The target is an SseB family protein from Nocardioides.

Target sequence: MSENDAQAEAEAMLTQLAATIALLPQELPEGEEPAPEGTIALPVVEQDGTSYVPVFTSRESLAAAGADPDHAVEVALVQLAAGWPSDELWLAVDPASENALTLPPDVVRALPGFVGAGPNGTL

Starting binder sequence: HKYLFFSLNEKFNELIKKMIRIYYLFKNGGDKEEIKEEMEEFVKYKEKYLKKDPAADELFKRFLSFFESLQ

Backbone model:
């Protein structure tokens, strides 16, 4: 695989992610206070010393991960990326699925730059 | 259990959702009249709620240029 082919595939993936509305589970543990007005909760899962925010591209993938689709909010991935809260926080897209993607923080922060770049990253 | 709170700009989020809906209507061979109507709503929404918002202006410009290139 040439370096140009790998770069084109990565740009196409990021362009597709920039065009994604994700579901973010809002299930807080019993007894926890609700999110402050004007905010949503970002669940954080730690695995092997790395912190991830899980997001889901369908109700089915969210339910398969054990979350309740009726307690999720729709968030454009580019808005989430634009306000990404930490340089040590990773994004897990559809974790535990065959199409799982894990994005390091610097790739997450790059997502807004792919809005309107088009699927023509390969052109 | 751990979580962080994220400040959501609901108007900007909705603008992005409208953009994405139009993109997928076009990509999936959607009805041209429906696409036109969704584009008109997208323009009206941006003008009404996000006028002179630099991030929304940039998104709006990029998407219009992108969509025209698909015609």
């Amino acid at each position: 695989m040439s370096e140009n082919d790998a770069q084109a595939e990565a740009e196409a993936m990021l362009t597709q992610l920039a065009a994604t509305i994700a579901l973010l589970p809002q299930e807080l543990p019993e007894g926890e206070e609700p999110a402050p007005e004007g905010t949503i909760a970002l669940p954080v899962v730690e695995q092997d010393g790395t912190s991830y925010v899980p997001v889901f591209t369908s109700r089915e993938s969210l339910a398969a991960a054990g979350a309740d689709p009726d307690h999720a909010v729709e968030v454009a991935l580019v808005q989430l990326a634009a306000g990404w809260p930490s340089d040590e926080l990773w994004l897990a897209v559809d974790p535990a699925s065959e199409n799982a993607l894990t994005l390091p923080p610097d790739v997450v922060r790059a997502l807004p730059g792919f809005v309107g770049a088009g699927p023509n990253g390969t052109l | 259990h751990k979580y962080l709170f994220f400040s959501l700009n609901e108007k900007f989020n909705e603008l992005i959702k409208k953009m994405i809906r139009i993109y997928y209507l076009f990509k999936n061979g959607g009805d041209k009249e429906e696409i036109k109507e969704e584009m008109e709503e997208f323009v009206k929404y941006k003008e009404k709620y996000l006028k002179k918002d630099p991030a929304a202006d940039e998104l709006f410009k990029r998407f219009l240029s992108f969509f025209e290139s698909l015609q």

Every structure and every gain, loss or tie described here is computed rather than measured.

## Step 1: N9V

Q: Say whether N9V, in a binder loop, raises predicted binding.

A: It doesn't; it lowers it. The backbone of Asn9 hydrogen-bonds to target Gln79, and the valine variant cannot be placed reliably on the target. Valine's branched side chain may resist the loop shape this bond needs. The starting design remains the reference.

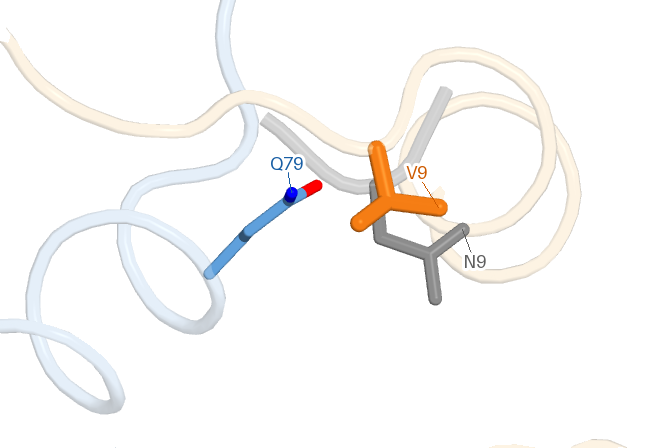
N9V beside target Gln79, with the old side chain gray, the new one orange and target residues blue. Only one of the repeated predictions is pictured each time, with dashes for its possible hydrogen bonds; the discussion ignores those that don't recur across predictions.

## Step 2: L8E

Q: Would L8E, in the same loop, disrupt binding to the target?

A: Yes, predicted binding is severely disrupted. Leu8 rests against target Ile40 and Gln79 and shares a backbone hydrogen bond with Gly38. Glutamate yields no dependable bound structure, plausibly because burying a charge beside Ile40 is costly.

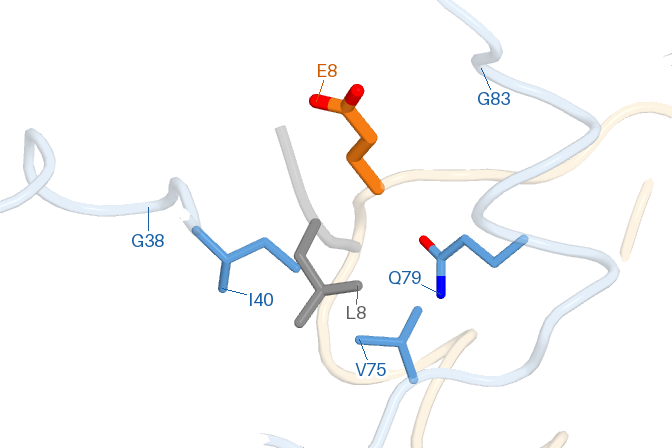
L8E overlaid on the reference pose, with target Gly38, Ile40, Val75 and Gln79.

## Step 3: Y3V

Q: Does Y3V, in the binder's strand, favour binding or disfavour it?

A: Neither, the prediction suggests. Tyr3 leans on target Leu28, whereas valine meets Ala41. Binder Lys2 also loses its packing against target Val44, and binder Phe66 against Gly118. The new contact may offset these losses, but the change is not kept.

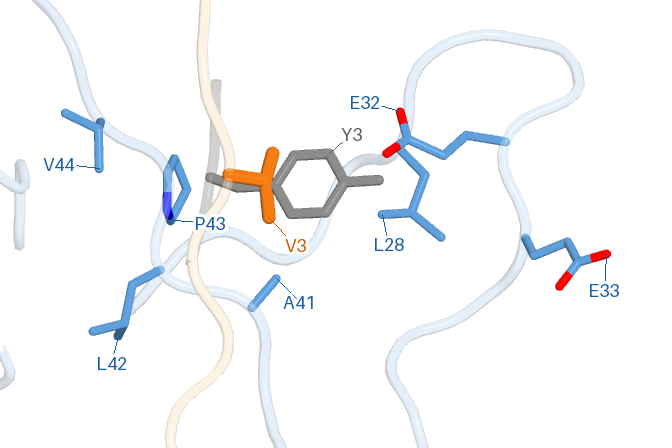
Y3V among target Leu28, Glu32, Ala41 and Val44.

## Step 4: Y3G

Q: Say whether Y3G raises predicted binding.

A: It doesn't; binding is predicted to fall. Glycine has no side chain to offer target Leu28, and the variant's placement is uncertain. Unlike tyrosine or valine, it probably also loosens the strand.

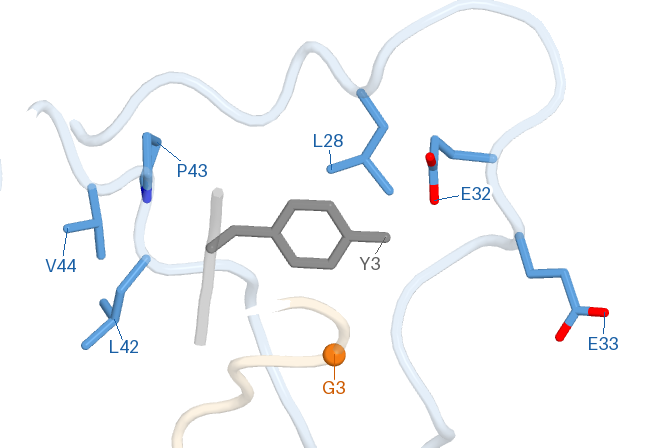
Y3G overlaid on the reference pose, with target Leu28, Glu32 and Pro43.

## Step 5: K2E

Q: Would K2E, in the loop before the binder's strand, disrupt binding?

A: No, computed binding looks undisturbed. Glutamate keeps the backbone hydrogen bond to target Val44 but loses lysine's packing there, and binder Phe66 loses contact with target Gly116. Charge seems to matter little here, and the reference stands.

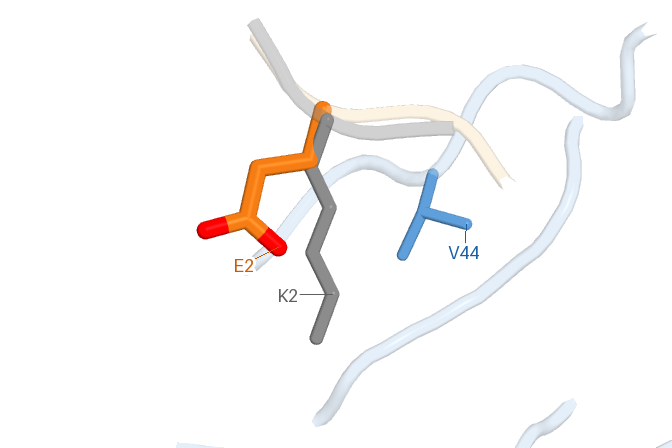
K2E next to target Val44.

## Step 6: K2N

Q: Does K2N favour binding or disfavour it?

A: It favours it in the prediction, and this design becomes the reference. Like glutamate, asparagine keeps only the backbone bond to target Val44, so local contacts do not explain the gain. Elsewhere, binder Tyr24 comes to rest on target Ala19, which may contribute.

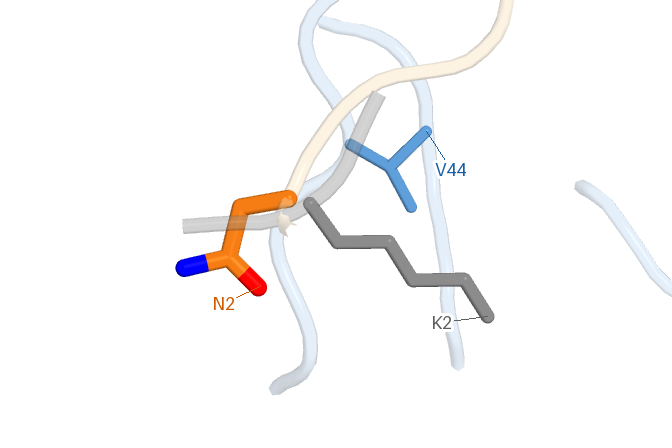
K2N next to target Val44.

## Step 7: L8F

Q: Say whether the loop change L8F raises predicted binding.

A: It does, by a large margin, and joins K2N in the reference. Phenylalanine preserves leucine's contacts with target Gly38, Ile40 and Gln79 and also reaches Val75. Binder Arg62 gains packing against target Val115 as well. The larger ring probably fills a mostly nonpolar site more completely, which also fits glutamate's poor result.

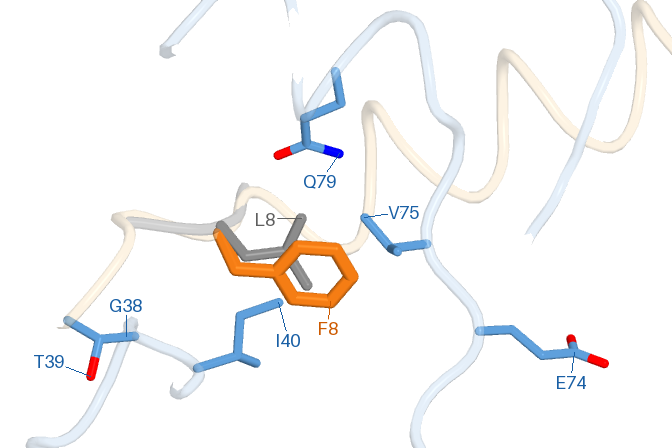
L8F among target Gly38, Ile40, Val75 and Gln79.

## Step 8: Y3H

Q: Would the strand change Y3H disrupt binding to the target?

A: Yes, modelled binding weakens. In this reference, Tyr3 lies against target Leu28, Pro29 and Glu32 and hydrogen-bonds to Glu32. Histidine retains only Leu28. It seems too short to span the patch and, unlike valine earlier, finds no replacement contact.

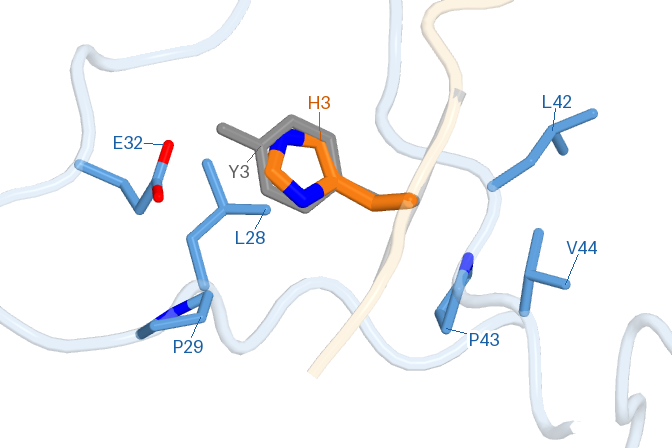
Y3H near target Leu28, Pro29 and Glu32.

## Step 9: F5L

Q: Does F5L, further along the strand, favour binding or disfavour it?

A: Neither, as far as the prediction shows, so Phe5 stays. Its ring covers target Ala35, Pro36 and Ala41, while leucine touches only Pro36; binder Ile16 also gains contact with target Val78. A smaller nonpolar side chain appears sufficient here.

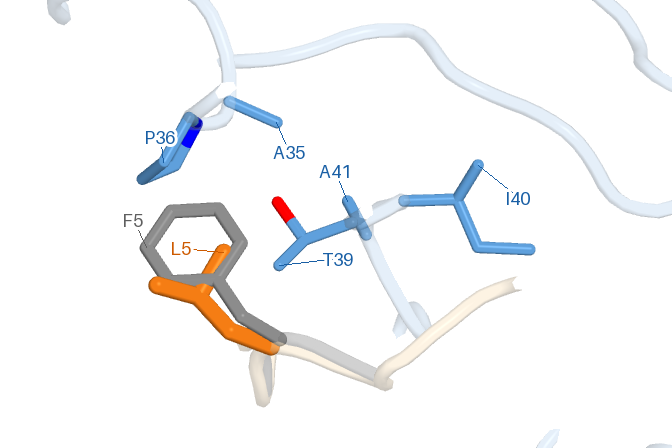
F5L beside target Ala35, Pro36 and Ala41.

## Step 10: F67Y

Q: Say whether F67Y, in the binder's third helix, raises predicted binding.

A: It does, and the reference now carries K2N, L8F and F67Y. Neither ring touches the target consistently, so contacts do not explain the gain. The added hydroxyl might influence how the binder's own helices sit.

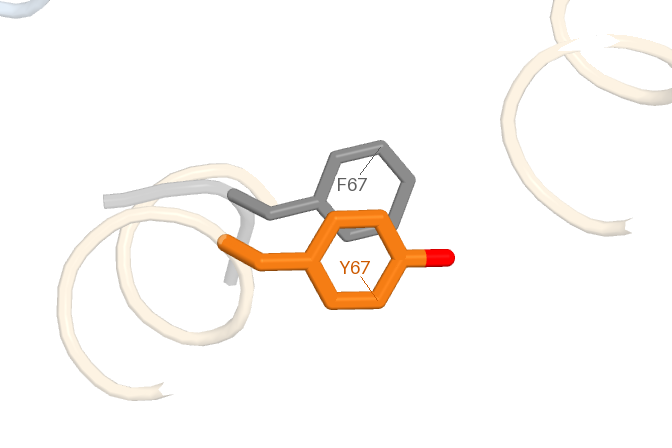
F67Y, with no target residue close enough to be drawn.

## Step 11: Y3H

Q: With Tyr67 now in the binder, would Y3H disrupt binding?

A: Yes, predicted binding drops again. Histidine keeps target Leu28 but gives up tyrosine's contacts with Pro29 and Glu32, including the hydrogen bond. The repeat supports the idea that tyrosine's reach is useful.

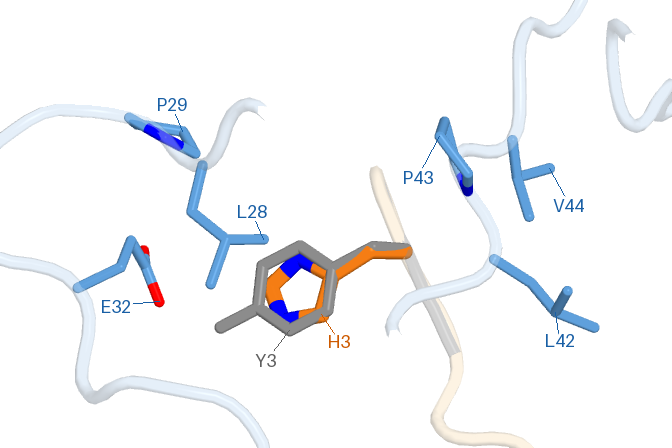
Y3H with target Leu28, Pro29, Glu32 and Pro43.

## Step 12: K17F

Q: Does K17F, in the binder's first helix, favour binding or disfavour it?

A: It strongly disfavours it in the prediction. Both side chains lie against target Ile21 and Glu74, but only lysine forms a salt bridge with Glu74. Binder Phe5 gains contact with target Thr39, while binder Ile20 loses target Thr20. The likely cost is an acidic group left beside a nonpolar ring without its charged partner.

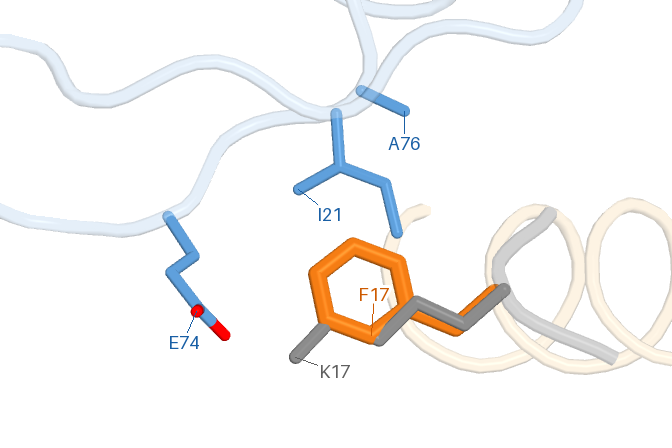
K17F beside target Ile21, Glu74 and Ala76.

## Step 13: S7P

Q: Say whether S7P, at the end of the binder's strand, raises predicted binding.

A: It doesn't; it lowers it sharply. Serine and proline both merely graze target Gly38, Thr39 and Gln79. Binder Phe8 and Phe66 even gain contacts, with target Thr39 and Ala117 respectively, so contacts do not explain the drop. Proline's rigid ring and missing amide hydrogen may strain the backbone between binder Phe6 and Phe8, which both hydrogen-bond to the target.

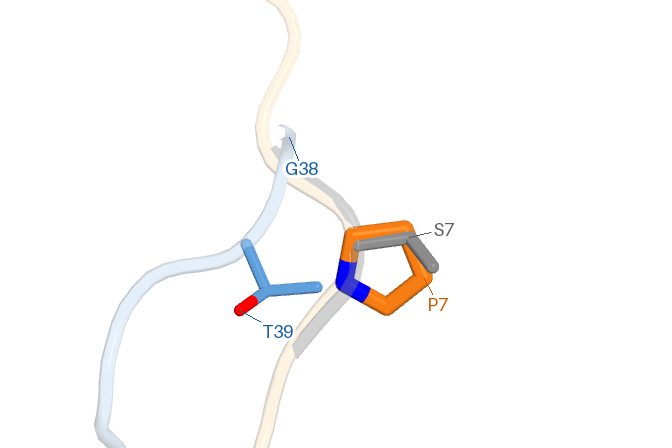
S7P near target Gly38 and Thr39.

## Step 14: I16T

Q: Would I16T, in the binder's first helix, disrupt binding?

A: Yes, binding is expected to weaken. Ile16 nestles against target Ala76, Val78 and Gln79, whereas threonine reaches only Ala76. Binder Leu59 loses target Val115, although binder Phe8 picks up Thr39. Threonine is probably too small and polar for this patch.

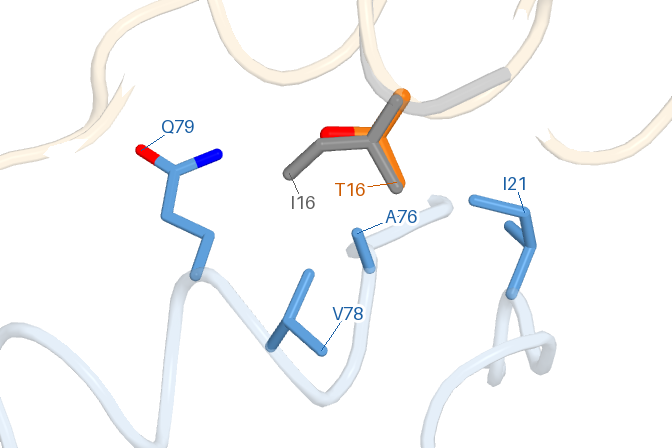
I16T among target Ile21, Ala76, Val78 and Gln79.

## Step 15: N13K

Q: Does N13K, in the same helix, favour binding or disfavour it?

A: It heavily disfavours computed binding. Asn13 hydrogen-bonds to target Gln79 and to the backbone of Glu74 and Ala76; lysine only brushes Glu74 and Gln79. Binder Lys17, Ile20 and Leu59 lose their packing against target Glu74, Thr20 and Val115 respectively, while binder Phe8 gains Thr39. The short amide apparently fits a geometry that a long, charged side chain cannot match.

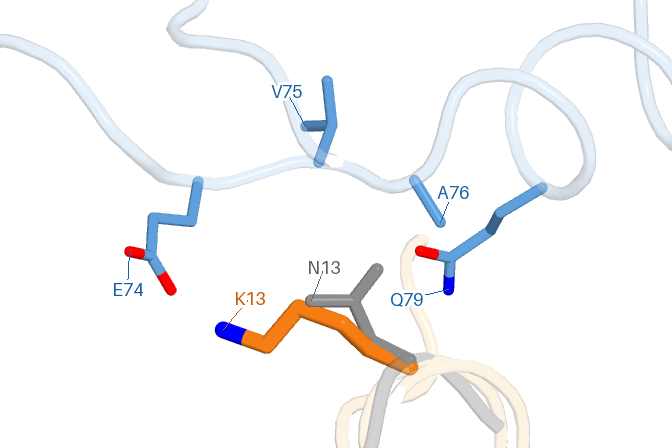
N13K beside target Glu74, Val75, Ala76 and Gln79.

## Step 16: Y24R

Q: Say whether Y24R, further along that helix, raises predicted binding.

A: It doesn't; it lowers it. Tyr24 lightly touches target Gln16 and Ala19, and arginine makes no lasting contact. So faint an interaction explains little, though the ring may help cover the edge of the interface.

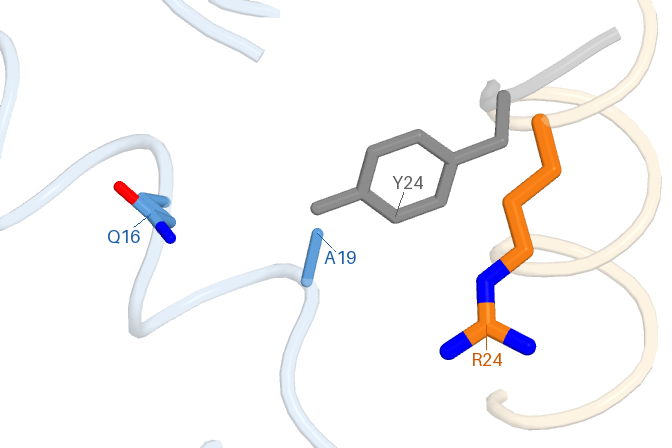
Y24R near target Gln16 and Ala19.

## Step 17: L4I

Q: Would L4I, in the binder's strand, disrupt binding?

A: No, predicted binding looks about the same, and Leu4 stays. Isoleucine keeps the backbone hydrogen bond with target Leu42 and the packing against Val44, and adds Pro85. Either nonpolar side chain seems to support the strand pairing.

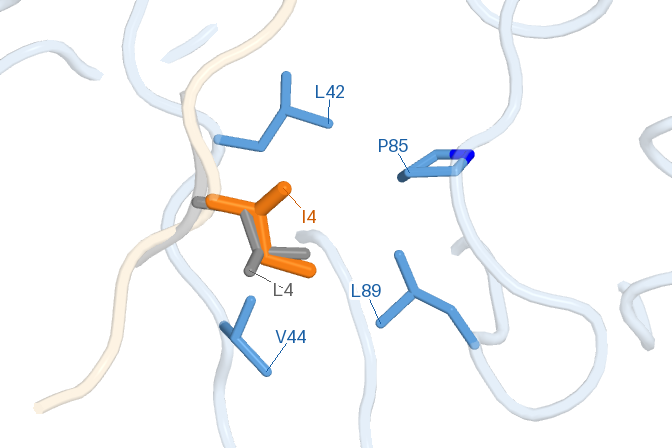
L4I among target Leu42, Val44, Pro85 and Leu89.

## The final design

The best design carries K2N, L8F and F67Y. It is predicted to bind far better than the start, with a confidently modelled interface.

Final binder sequence: HNYLFFSFNEKFNELIKKMIRIYYLFKNGGDKEEIKEEMEEFVKYKEKYLKKDPAADELFKRFLSFYESLQ

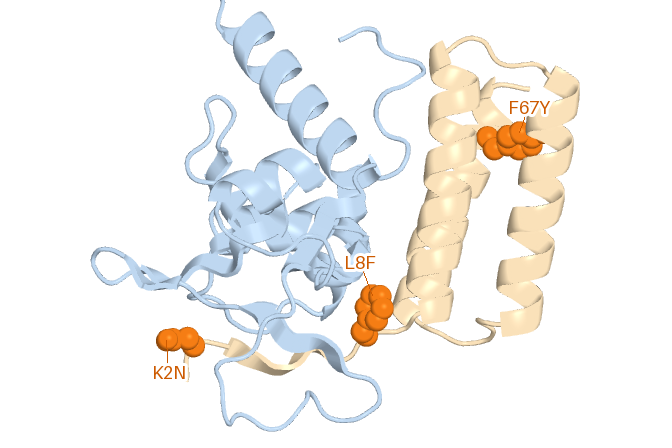
The final complex, with the target pale blue, the binder pale orange and the side chains changed by K2N, L8F and F67Y as orange spheres.

## What this target wants

The predictions favour a binder whose backbone at positions 2, 4, 6 and 8 pairs with target Val44, Leu42, Ile40 and Gly38. Binder Phe6, never varied, packs broadly around target Ile40, and position 8 does best with an aromatic ring that reaches target Val75. In the binder's first helix, they favour a short amide at 13 for hydrogen bonding, a bulky nonpolar side chain at 16 against target Ala76 and Val78, and a positive charge at 17 opposite target Glu74. Binder Asn2, Tyr24 and Tyr67 are also preferred, for less evident reasons.

Valine at binder position 3, isoleucine at 4 and leucine at 5 appear tolerated. The predictions argue against glycine or histidine at 3, valine at 9, threonine at 16 and arginine at 24, and most strongly against proline at 7, glutamate at 8, lysine at 13 and phenylalanine at 17.